# Reading an antibody interface with a TfoX-domain protein

The starting design is an antibody Fv modelled against a TfoX N-terminal domain-containing protein from the Terrabacteria group. Its heavy chain sits mainly along an arginine-bearing target loop, while its light chain covers nearby hydrophobic residues. All structures and mutation effects here come from computer prediction, not measurement.

Target sequence: MFGGIALKLNNRVFACLFKGQLVLKLSKERVDQLVAAHEGENFDPGMGRVMREWVAVDPGTPDEWQALMQEARSFVGALYA

Starting design: VH: EVQLQESGPSLVKPSQTLSLTCSVTGDSSSSDYWNWIRKFPGNKLEYMGYIANDGTTFYSPSLKSRISITRDTSKNQHYLQLNSVTSEDTATYYCASPSDEDELFFDYWGQGTTLTVSS VL: DIVMTQSHKFMSTSVGHRVSITCKASQDIDFFLAWYQQKPGQSPKLLIYWAAIRHTGVPDRFTGSGSGTDFTLTISNVQSEDLADYFCQQAIVSPPTFGGGTKLEIK

Structure prediction before any mutation:
């Protein structure tokens, strides 16, 4: 299926693991906040361009990752309900 | 949801410049990248390049010396130019755009316009 | 450039049957693969992205599978309207590249 783990809500990915980073779908505003705070970087699998609503986050505590994953799940749920 | 439509001439002579327009209508807020893709006789697809909303361009290396993509934001149009064409540039040309669903793949395609390079 | 190979240019099947179309990447692309359908006289339509996620509105008889270098599009309960060319595409290394296509014929 995937080289890492992908988490879905209603057949939409909201989180996955890619090259040791947690990749999350969030609003553009929230992605920008995380990047500005140096808490993540815009996700790019290798295309050399910005993905507005995807952020890659380095390993942190389990609680930090769980909180971010829940935030992404809520965002995706609101988009595709 | 966005709609894309290609327009331009159907015939260009060798050594001339191919020029095509993509007109964008509907809700274009879902995409930042406006792409050109062509399909050759024999069914092969080739990615050509994009222009982003901020004016940044990317061109596939095989075309880099001949291609230019530009835009007119007031008309909601973007343009493909391909210089010094040969019969090998005969193809159906598509403009395409990702949506906010995955941002990597092309959700929206124009109808395509077939352009023939011939004397 | 990553070369995407669809080893069968043509495949033939009958209504109600199952068919699988394969795509192989020249290097590991993880799950960053899409499948497109192009019916005669139409533009490509995104069917599957991220190897296995059905695009909005795509019937569940279309299933994507695989990761790394080997990918499969499976069409179960084939319908006459499935007559089309099917293309894979990678989006992990720029420029994005497409497979050569597989034309599905319905008899």
């Amino acid at each position: 299926m995937f080289g890492g783990i992908a988490l879905k809500l209603n057949n939409r990915v909201f989180a996955c693991l890619f090259k040791g980073q947690l990749v999350l779908k969030l609003s553009k505003e929230r992605v920008d906040q995380l990047v500005a705070a140096h808490e993540g970087e815009n996700f790019d699998p290798g295309m050399g361009r910005v993905m507005r609503e995807w952020v890659a986050v380095d390993p942190g505590t389990p609680d930090e990752w769980q909180a971010l994953m829940q935030e992404a799940r809520s965002f995706v749920g609101a988009l595709y309900a | 949801e966005v709609q894309l439509q290609e327009s331009g001439p159907s015939l260009v002579k060798p050594s001339q410049t191919l020029s095509l327009t993509c007109s964008v209508t509907g809700d274009s807020s879902s995409s930042d990248y406006w792409n050109w893709i062509r399909k050759f006789p024999g069914n092969k697809l080739e990615y050509m390049g994009y222009i982003a909303n901020d004016g940044t361009t990317f061109y596939s290396p095989s075309l880099k010396s001949r291609i230019s993509i530009t835009r007119d934001t007031s008309k909601n149009q973007h343009y493909l130019q391909l210089n010094s064409v040969t019969s090998e540039d005969t193809a159906t040309y598509y403009c395409a755009s990702p949506s906010d669903e995955d941002e990597l793949f092309f959700d929206y395609w124009g109808q395509g316009t077939t352009l023939t390079v011939s004397s | 450039d990553i070369v995407m190979t669809q080893s069968h240019k043509f495949m033939s099947t009958s209504v109600g049957h199952r068919v699988s179309i394969t795509c192989k990447a020249s290097q590991d692309i993880d799950f960053f693969l899409a499948w497109y359908q192009q019916k005669p006289g139409q533009s490509p339509k995104l069917l599957i992205y991220w190897a296995a996620i059905r695009h909005t509105g795509v019937p569940d008889r279309f299933t994507g599978s695989g990761s790394g270098t080997d990918f499969t599009l499976t069409i179960s309960n084939v319908q006459s309207e499935d007559l089309a060319d099917y293309f894979c595409q990678q989006a992990i290394v720029s420029p994005p590249t497409f497979g050569g296509g597989t034309k599905l014929e319905i008899k």

Residues are numbered sequentially along each chain, not by an antibody scheme. Each mutant is made from the running best, initially the starting design, and only improvements are carried forward.

## Mutant 1

Heavy-chain Glu103, in CDR-H3, hydrogen-bonds to the backbone of target Arg52 and Glu53. Light-chain Phe31 rests on target Phe2 and Cys16, and light-chain Arg54 grazes target Asn11 and Arg12. What does heavy-chain p.Glu103Val / light-chain p.Phe31Ile/p.Arg54His do?

Result: The mutant is a far poorer predicted binder, with no reliable placement. Valine cannot make glutamate's side-chain hydrogen bonds, a plausible cause, though no mutation is isolated.

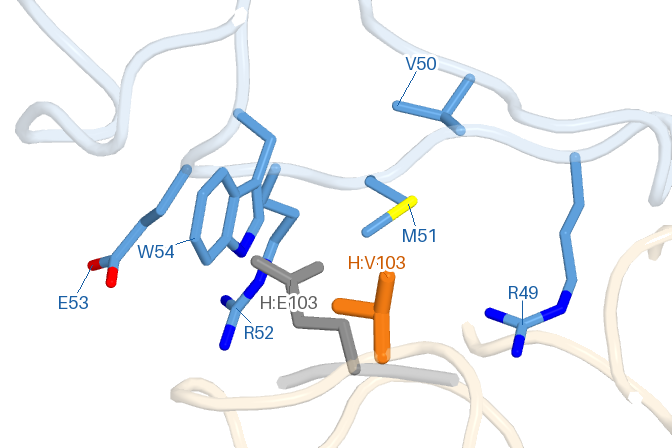
Heavy-chain p.Glu103Val is overlaid on the earlier pose beside target Arg49 through Trp54, with the old side chain gray, the new orange and target residues blue. Dashes in these pictures mark polar contacts in a single prediction; only those that persist from model to model count as bonds in the text.

## Mutant 2

Heavy-chain Tyr33 and Tyr50 lie against target Arg49, with Tyr33 also hydrogen-bonding to target Val50's backbone. Heavy-chain Asp100 bonds through its backbone to target Lys25, near the like-charged target Glu53. How does heavy-chain p.Tyr33Phe/p.Tyr50His/p.Asp100Tyr fare?

Result: The predicted effect is negative. Tyr100 gains packing and a hydrogen bond with target Arg52, but Phe33 loses the Val50 bond and the smaller His50 hardly reaches Arg49. The losses may outweigh the gain.

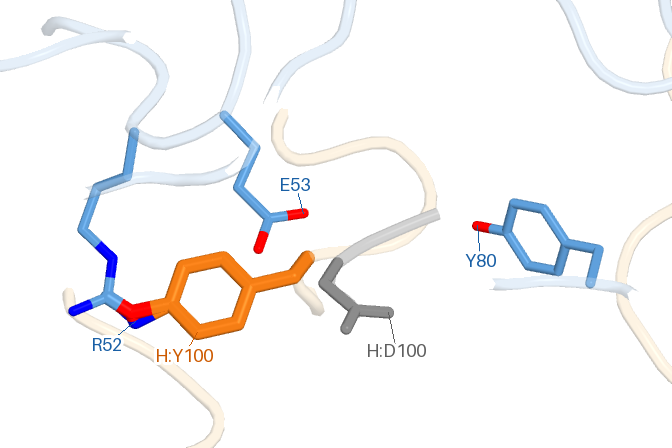
Heavy-chain p.Asp100Tyr appears with target Arg52, Glu53 and Tyr80.

## Mutant 3

Heavy-chain Tyr33 holds target Arg49 and Val50, heavy-chain Leu104 nestles against target Pro45 and Met51, and light-chain Thr56 hydrogen-bonds to target Arg12. What follows from heavy-chain p.Tyr33Leu/p.Leu104Phe / light-chain p.Thr56Val?

Result: The combination is predicted to be strongly deleterious. The antibody docks differently, and none of the new residues holds a contact. Lost hydroxyls or added bulk at position 104 could be responsible.

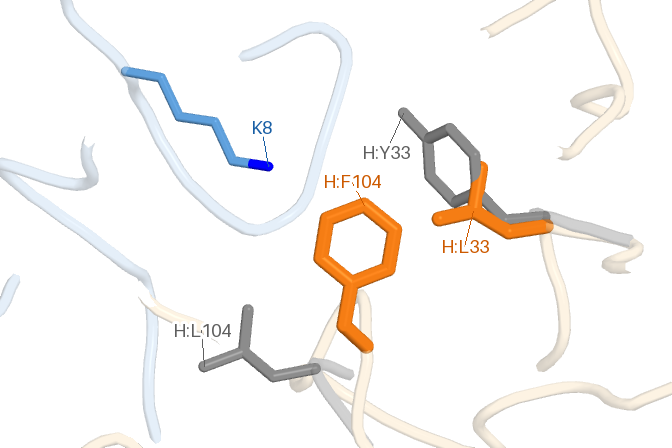
Heavy-chain p.Tyr33Leu/p.Leu104Phe appears with target Lys8, the old binder overlaid on the new pose.

## Mutant 4

Heavy-chain Glu101, in CDR-H3, forms a salt bridge with target Arg12. What is the effect of heavy-chain p.Glu101Phe?

Result: Predicted binding is far poorer, and the docking is uncertain. An uncharged ring cannot form the salt bridge, suggesting that this charge pair helps anchor the antibody.

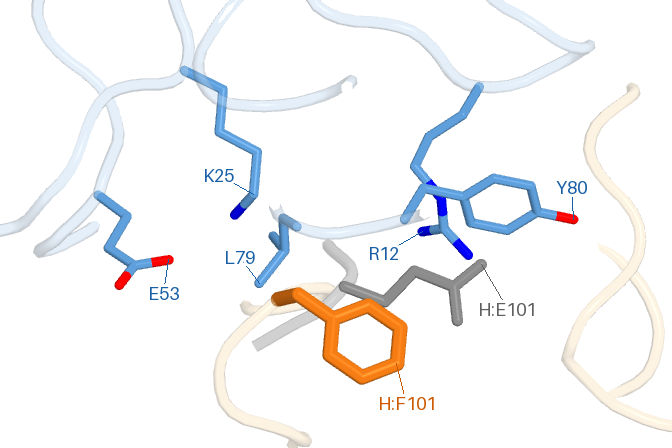
Heavy-chain p.Glu101Phe appears with target Arg12, Lys25 and Tyr80.

## Mutant 5

Heavy-chain Asp100 and Glu101 engage target Lys25 and Arg12 respectively, while light-chain Asp30 leans on target Phe18. How does heavy-chain p.Asp100Pro/p.Glu101Asp / light-chain p.Asp30Ser compare?

Result: It is predicted to be neutral and is not kept. Those contacts all persist, and Asp101 adds hydrogen bonds to target Lys25, Trp54 and Tyr80. Charge seems to matter more than length at position 101.

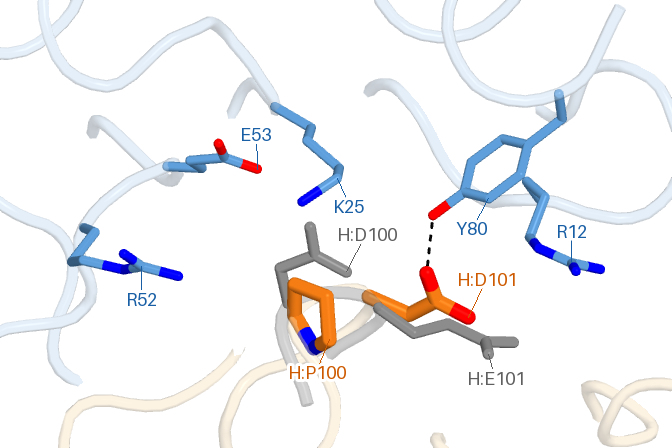
Heavy-chain p.Asp100Pro/p.Glu101Asp appears with target Arg12, Lys25 and Tyr80.

## Mutant 6

Heavy-chain Tyr50, in CDR-H2, presses against target Arg49. What happens with heavy-chain p.Tyr50Val?

Result: The predicted effect is strongly negative. The pose changes, and Val50 has no lasting target contact. A short, branched side chain probably cannot replace the broad face that a ring offers arginine.

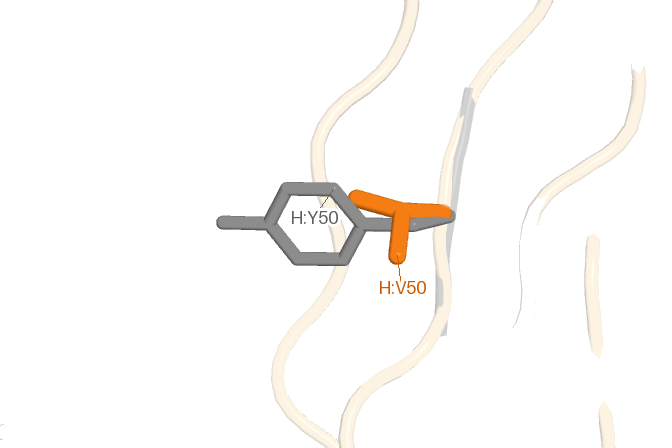
Heavy-chain p.Tyr50Val is shown with the old binder overlaid on the new pose and no target residue nearby.

## Mutant 7

Light-chain His55, in CDR-L2, makes no consistent contact with the target. What does light-chain p.His55Asn do?

Result: Predicted binding is about the same, so His55 stays. Asn55 also lacks a stable contact, which may explain the tolerance. Elsewhere, heavy-chain Glu101 gains backbone hydrogen bonds while some light-chain packing disappears.

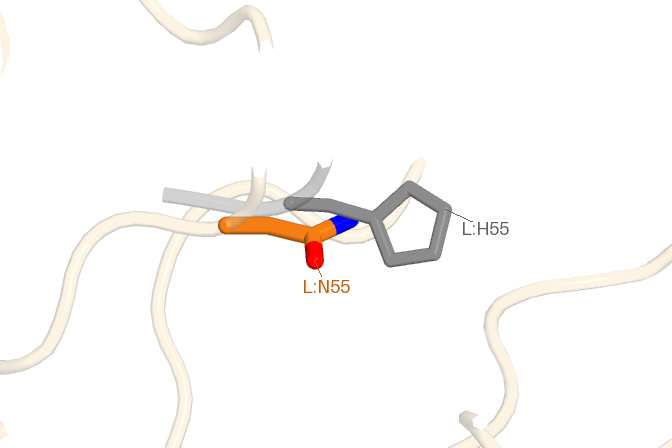
Light-chain p.His55Asn is shown with no target residue close enough to draw.

## Mutant 8

In CDR-L1, light-chain Asp30 meets target Phe18, light-chain Phe31 meets target Phe2 and Cys16, and light-chain Phe32 covers target Phe18, Phe43 and Pro45. How does light-chain p.Asp30Glu/p.Phe31Met/p.Phe32Asp fare?

Result: This is a much poorer predicted binder, without a dependable pose. Placing charged Asp32 against a hydrophobic patch is a likely cost, though the other mutations may contribute.

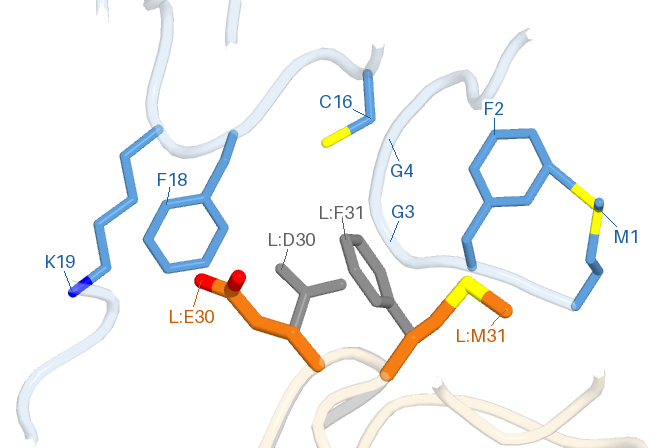
Light-chain p.Asp30Glu/p.Phe31Met is overlaid on the earlier pose near target Phe2, Cys16 and Phe18.

## Mutant 9

Light-chain Asp30 touches target Phe18. Target Arg12 brushes light-chain framework residue Tyr49 and hydrogen-bonds with light-chain Thr56. What comes of light-chain p.Asp30Ile/p.Tyr49Gln/p.Thr56Lys?

Result: The set is predicted to be highly deleterious, and no trustworthy complex emerges. Lys56 might repel Arg12, but its effect cannot be separated from the others.

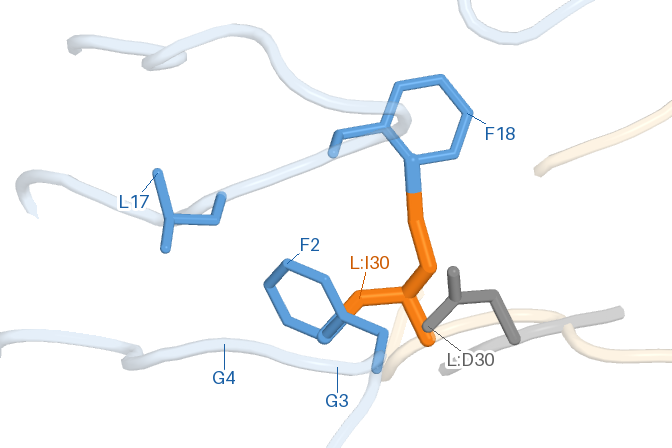
Light-chain p.Asp30Ile appears with target Phe2, Leu17 and Phe18.

## Mutant 10

Heavy-chain Tyr50 supports target Arg49, light-chain Phe31 contacts target Phe2 and Cys16, and light-chain Arg54 skims target Asn11 and Arg12. What about heavy-chain p.Tyr50Lys / light-chain p.Phe31Trp/p.Arg54Val?

Result: The predicted effect is negative. In a different pose, Trp31 lies against target Phe43, Pro45, Met51 and Trp54, while Lys50 and Val54 find no regular partner. Swapping a ring for a positive charge beside Arg49 may disfavor the original arrangement.

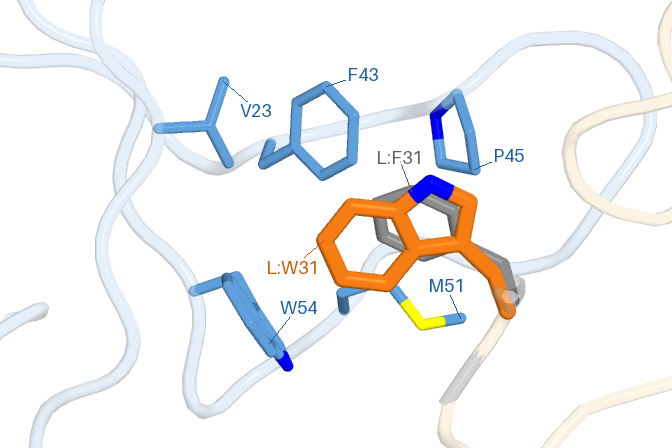
Light-chain p.Phe31Trp appears with target Phe43, Pro45, Met51 and Trp54, the old binder overlaid on the new pose.

## Mutant 11

Heavy-chain Asp32, in CDR-H1, sits against target Arg52 in a salt bridge. How does heavy-chain p.Asp32Asn compare?

Result: It gives a far poorer predicted binder. Asn32 disengages, the pose shifts, and CDR-H3 loses hydrogen bonds to target Lys25, Arg49 and Arg52. Because asparagine is close to aspartate in size, the missing charge is the likely cause.

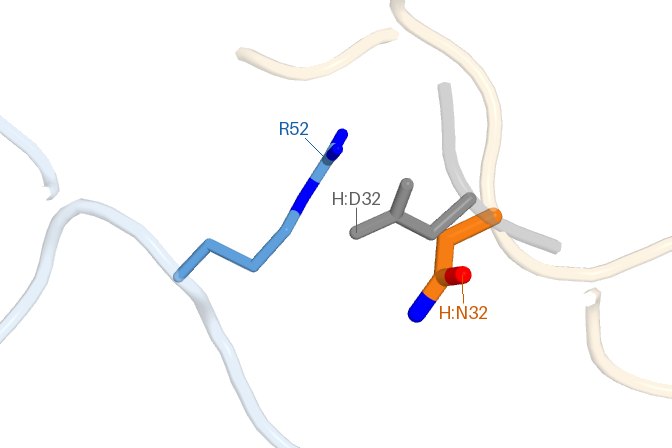
Heavy-chain p.Asp32Asn appears with target Arg52.

## Mutant 12

Light-chain Ile92, in CDR-L3, contacts target Phe18 and Pro45 and shares a backbone hydrogen bond with target Gly46. What does light-chain p.Ile92Val do?

Result: The mutation is predicted to be beneficial and enters the running best. The smaller Val92 only grazes target Pro45, Gly46 and Met47. Heavy-chain Asp100 loses its bond to target Lys25, and light-chain Phe31 leaves target Phe2. These contacts do not explain the gain.

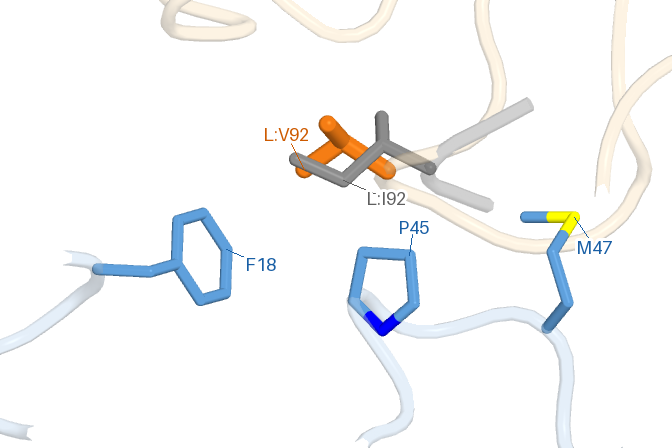
Light-chain p.Ile92Val appears with target Phe18, Pro45 and Met47.

## Mutant 13

Heavy-chain Ser31 brushes target Arg52, heavy-chain Tyr50 lies against target Arg49, and light-chain Phe31 rests on target Cys16. What follows from heavy-chain p.Ser31Tyr/p.Tyr50Phe / light-chain p.Phe31Ile?

Result: This better predicted binder becomes the running best. Heavy-chain Phe50 keeps the Arg49 contact, suggesting that the ring matters more than the hydroxyl. Heavy-chain Tyr31 only skims Arg52, and light-chain Ile31 just reaches target Gly4 and Ala6, so the source of the gain is unclear.

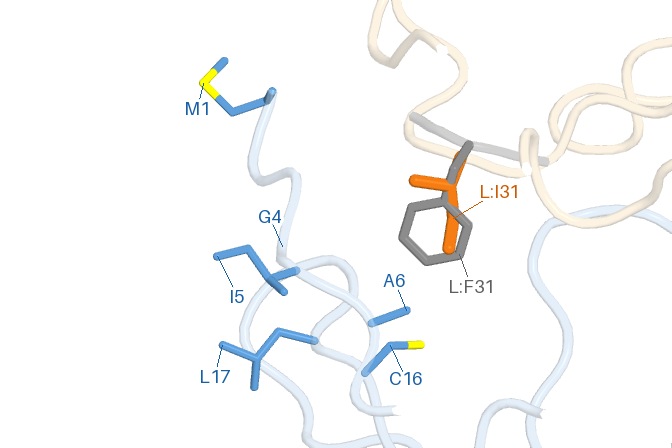
Light-chain p.Phe31Ile appears with target Gly4, Ala6 and Cys16.

## Mutant 14

Target Arg52 is held by heavy-chain Ser30's backbone and heavy-chain Asp32's charge. Heavy-chain Leu104 fits against target Pro45, Met47 and Met51. How does heavy-chain p.Ser30Glu/p.Asp32Glu/p.Leu104Gln fare?

Result: The predicted effect is strongly negative. Glu30 keeps the backbone bond, but the longer Glu32 loses the salt bridge and polar Gln104 loses the hydrophobic packing. Either loss could account for the decline.

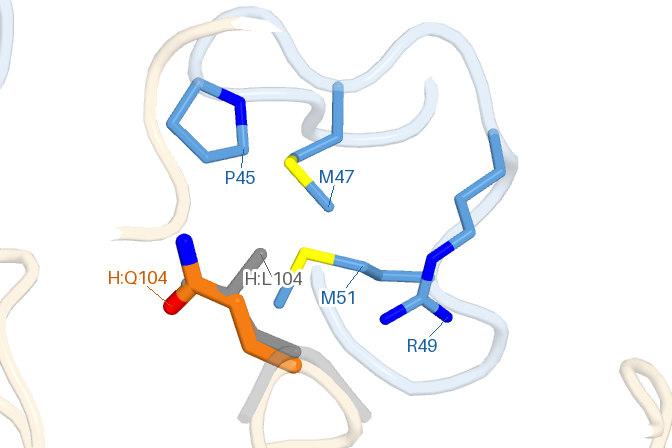
Heavy-chain p.Leu104Gln appears with target Pro45, Met47, Arg49 and Met51.

## Mutant 15

Heavy-chain Pro98 lightly touches target Arg49, light-chain Asp28 has no stable contact, and light-chain Val93 grazes target Gly46 and Met47. What happens with heavy-chain p.Pro98Val / light-chain p.Asp28Thr/p.Val93Ile?

Result: Predicted binding is much poorer, although contacts at these positions are unchanged. The heavy chain gains hydrogen bonds to target Arg49 and Lys25, but its Ser30 and Glu103 lose theirs to target Arg52. Removing proline's constraint may reshape CDR-H3, though the cause is not isolated.

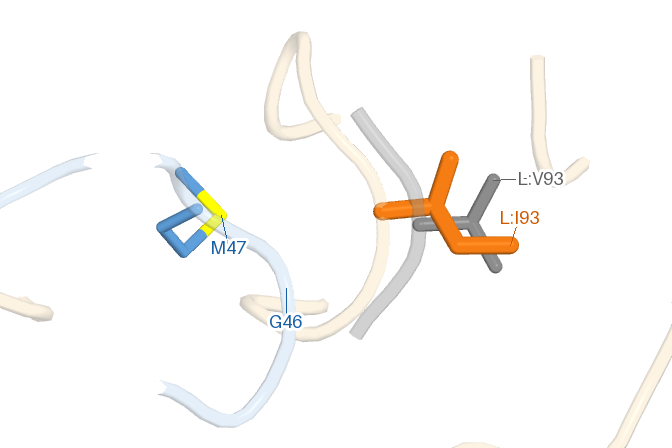
Light-chain p.Val93Ile appears with target Gly46 and Met47.

## Mutant 16

Heavy-chain Asp102 bonds through its backbone to target Trp54. Light-chain Ile31 skims target Gly4 and Ala6, and light-chain Val92 skims target Pro45 through Met47. What comes of heavy-chain p.Asp102Val / light-chain p.Ile31Leu/p.Val92Met?

Result: Together they are predicted to be strongly deleterious, leaving the placement uncertain. Branched Val102 might distort CDR-H3, or the longer Met92 might crowd the target loop.

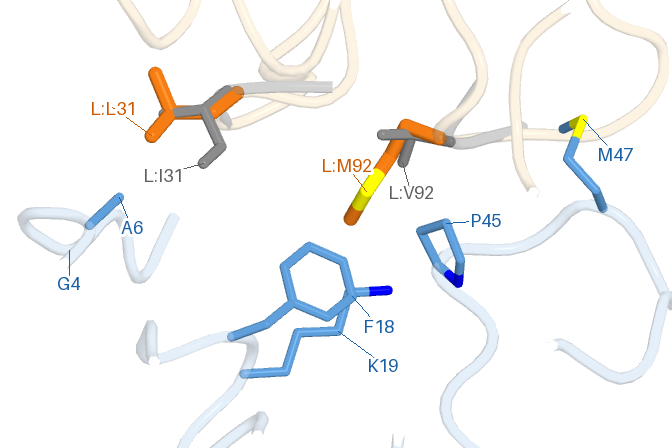
Light-chain p.Ile31Leu/p.Val92Met is overlaid on the earlier pose near target Gly4, Ala6, Pro45 and Met47.

## Mutant 17

Heavy-chain Ser29 grazes target Arg52, heavy-chain Leu104 meets target Pro45, Met47 and Met51, and light-chain Ile53 lies against target Lys8, Asn11 and Val13. How does heavy-chain p.Ser29Val/p.Leu104Phe / light-chain p.Ile53Phe compare?

Result: It is a far poorer predicted binder that cannot be reliably positioned. The rings may be too bulky for these sites, although neither is tested alone.

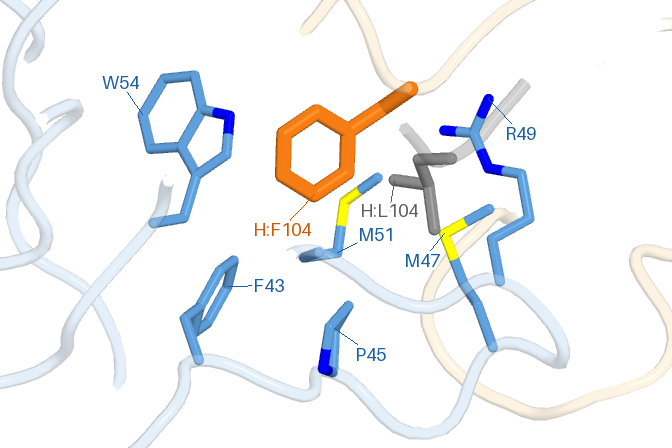
Heavy-chain p.Leu104Phe appears with target Pro45, Met47, Met51 and Trp54.

## What this target wants

Mutant 13 is the best overall and a far better predicted binder than the start. It carries heavy-chain p.Ser31Tyr/p.Tyr50Phe / light-chain p.Phe31Ile/p.Ile92Val.

Final design: VH: EVQLQESGPSLVKPSQTLSLTCSVTGDSSSYDYWNWIRKFPGNKLEYMGFIANDGTTFYSPSLKSRISITRDTSKNQHYLQLNSVTSEDTATYYCASPSDEDELFFDYWGQGTTLTVSS VL: DIVMTQSHKFMSTSVGHRVSITCKASQDIDIFLAWYQQKPGQSPKLLIYWAAIRHTGVPDRFTGSGSGTDFTLTISNVQSEDLADYFCQQAVVSPPTFGGGTKLEIK

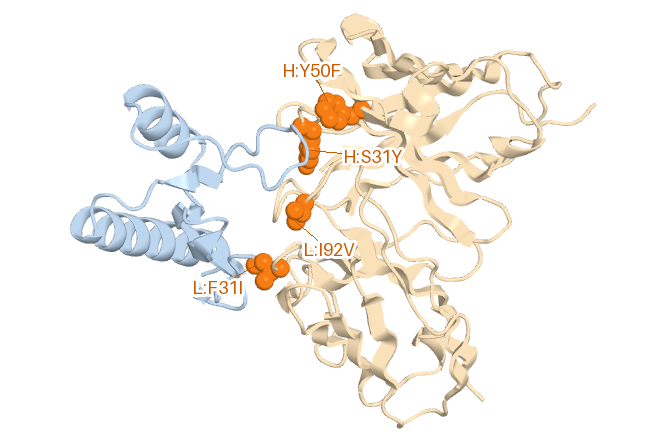
The final complex shows the target in pale blue, the binder in pale orange and the mutated side chains as orange spheres.

The predictions favor acids facing target Arg52 and Arg12: aspartate at heavy-chain 32, and glutamate or apparently aspartate at heavy-chain 101. Target Arg49 appears to prefer aromatic rings, with tyrosine at heavy-chain 33 and phenylalanine or tyrosine at heavy-chain 50. Heavy-chain Glu103 adds hydrogen bonds to the target loop's backbone.

The target's hydrophobic surface around Phe18, Phe43, Pro45, Met47, Met51 and Trp54 is met by heavy-chain Leu104 and light-chain Phe32 and Trp50. Beside it, compact valine is favored over isoleucine at light-chain 92.

The predictions argue most directly against removing either salt bridge or the ring at heavy-chain 50. Combined mutations also caution against aromatic or polar replacements for heavy-chain Leu104, and against charge at light-chain 32. Extra contacts alone do not make a better predicted binder.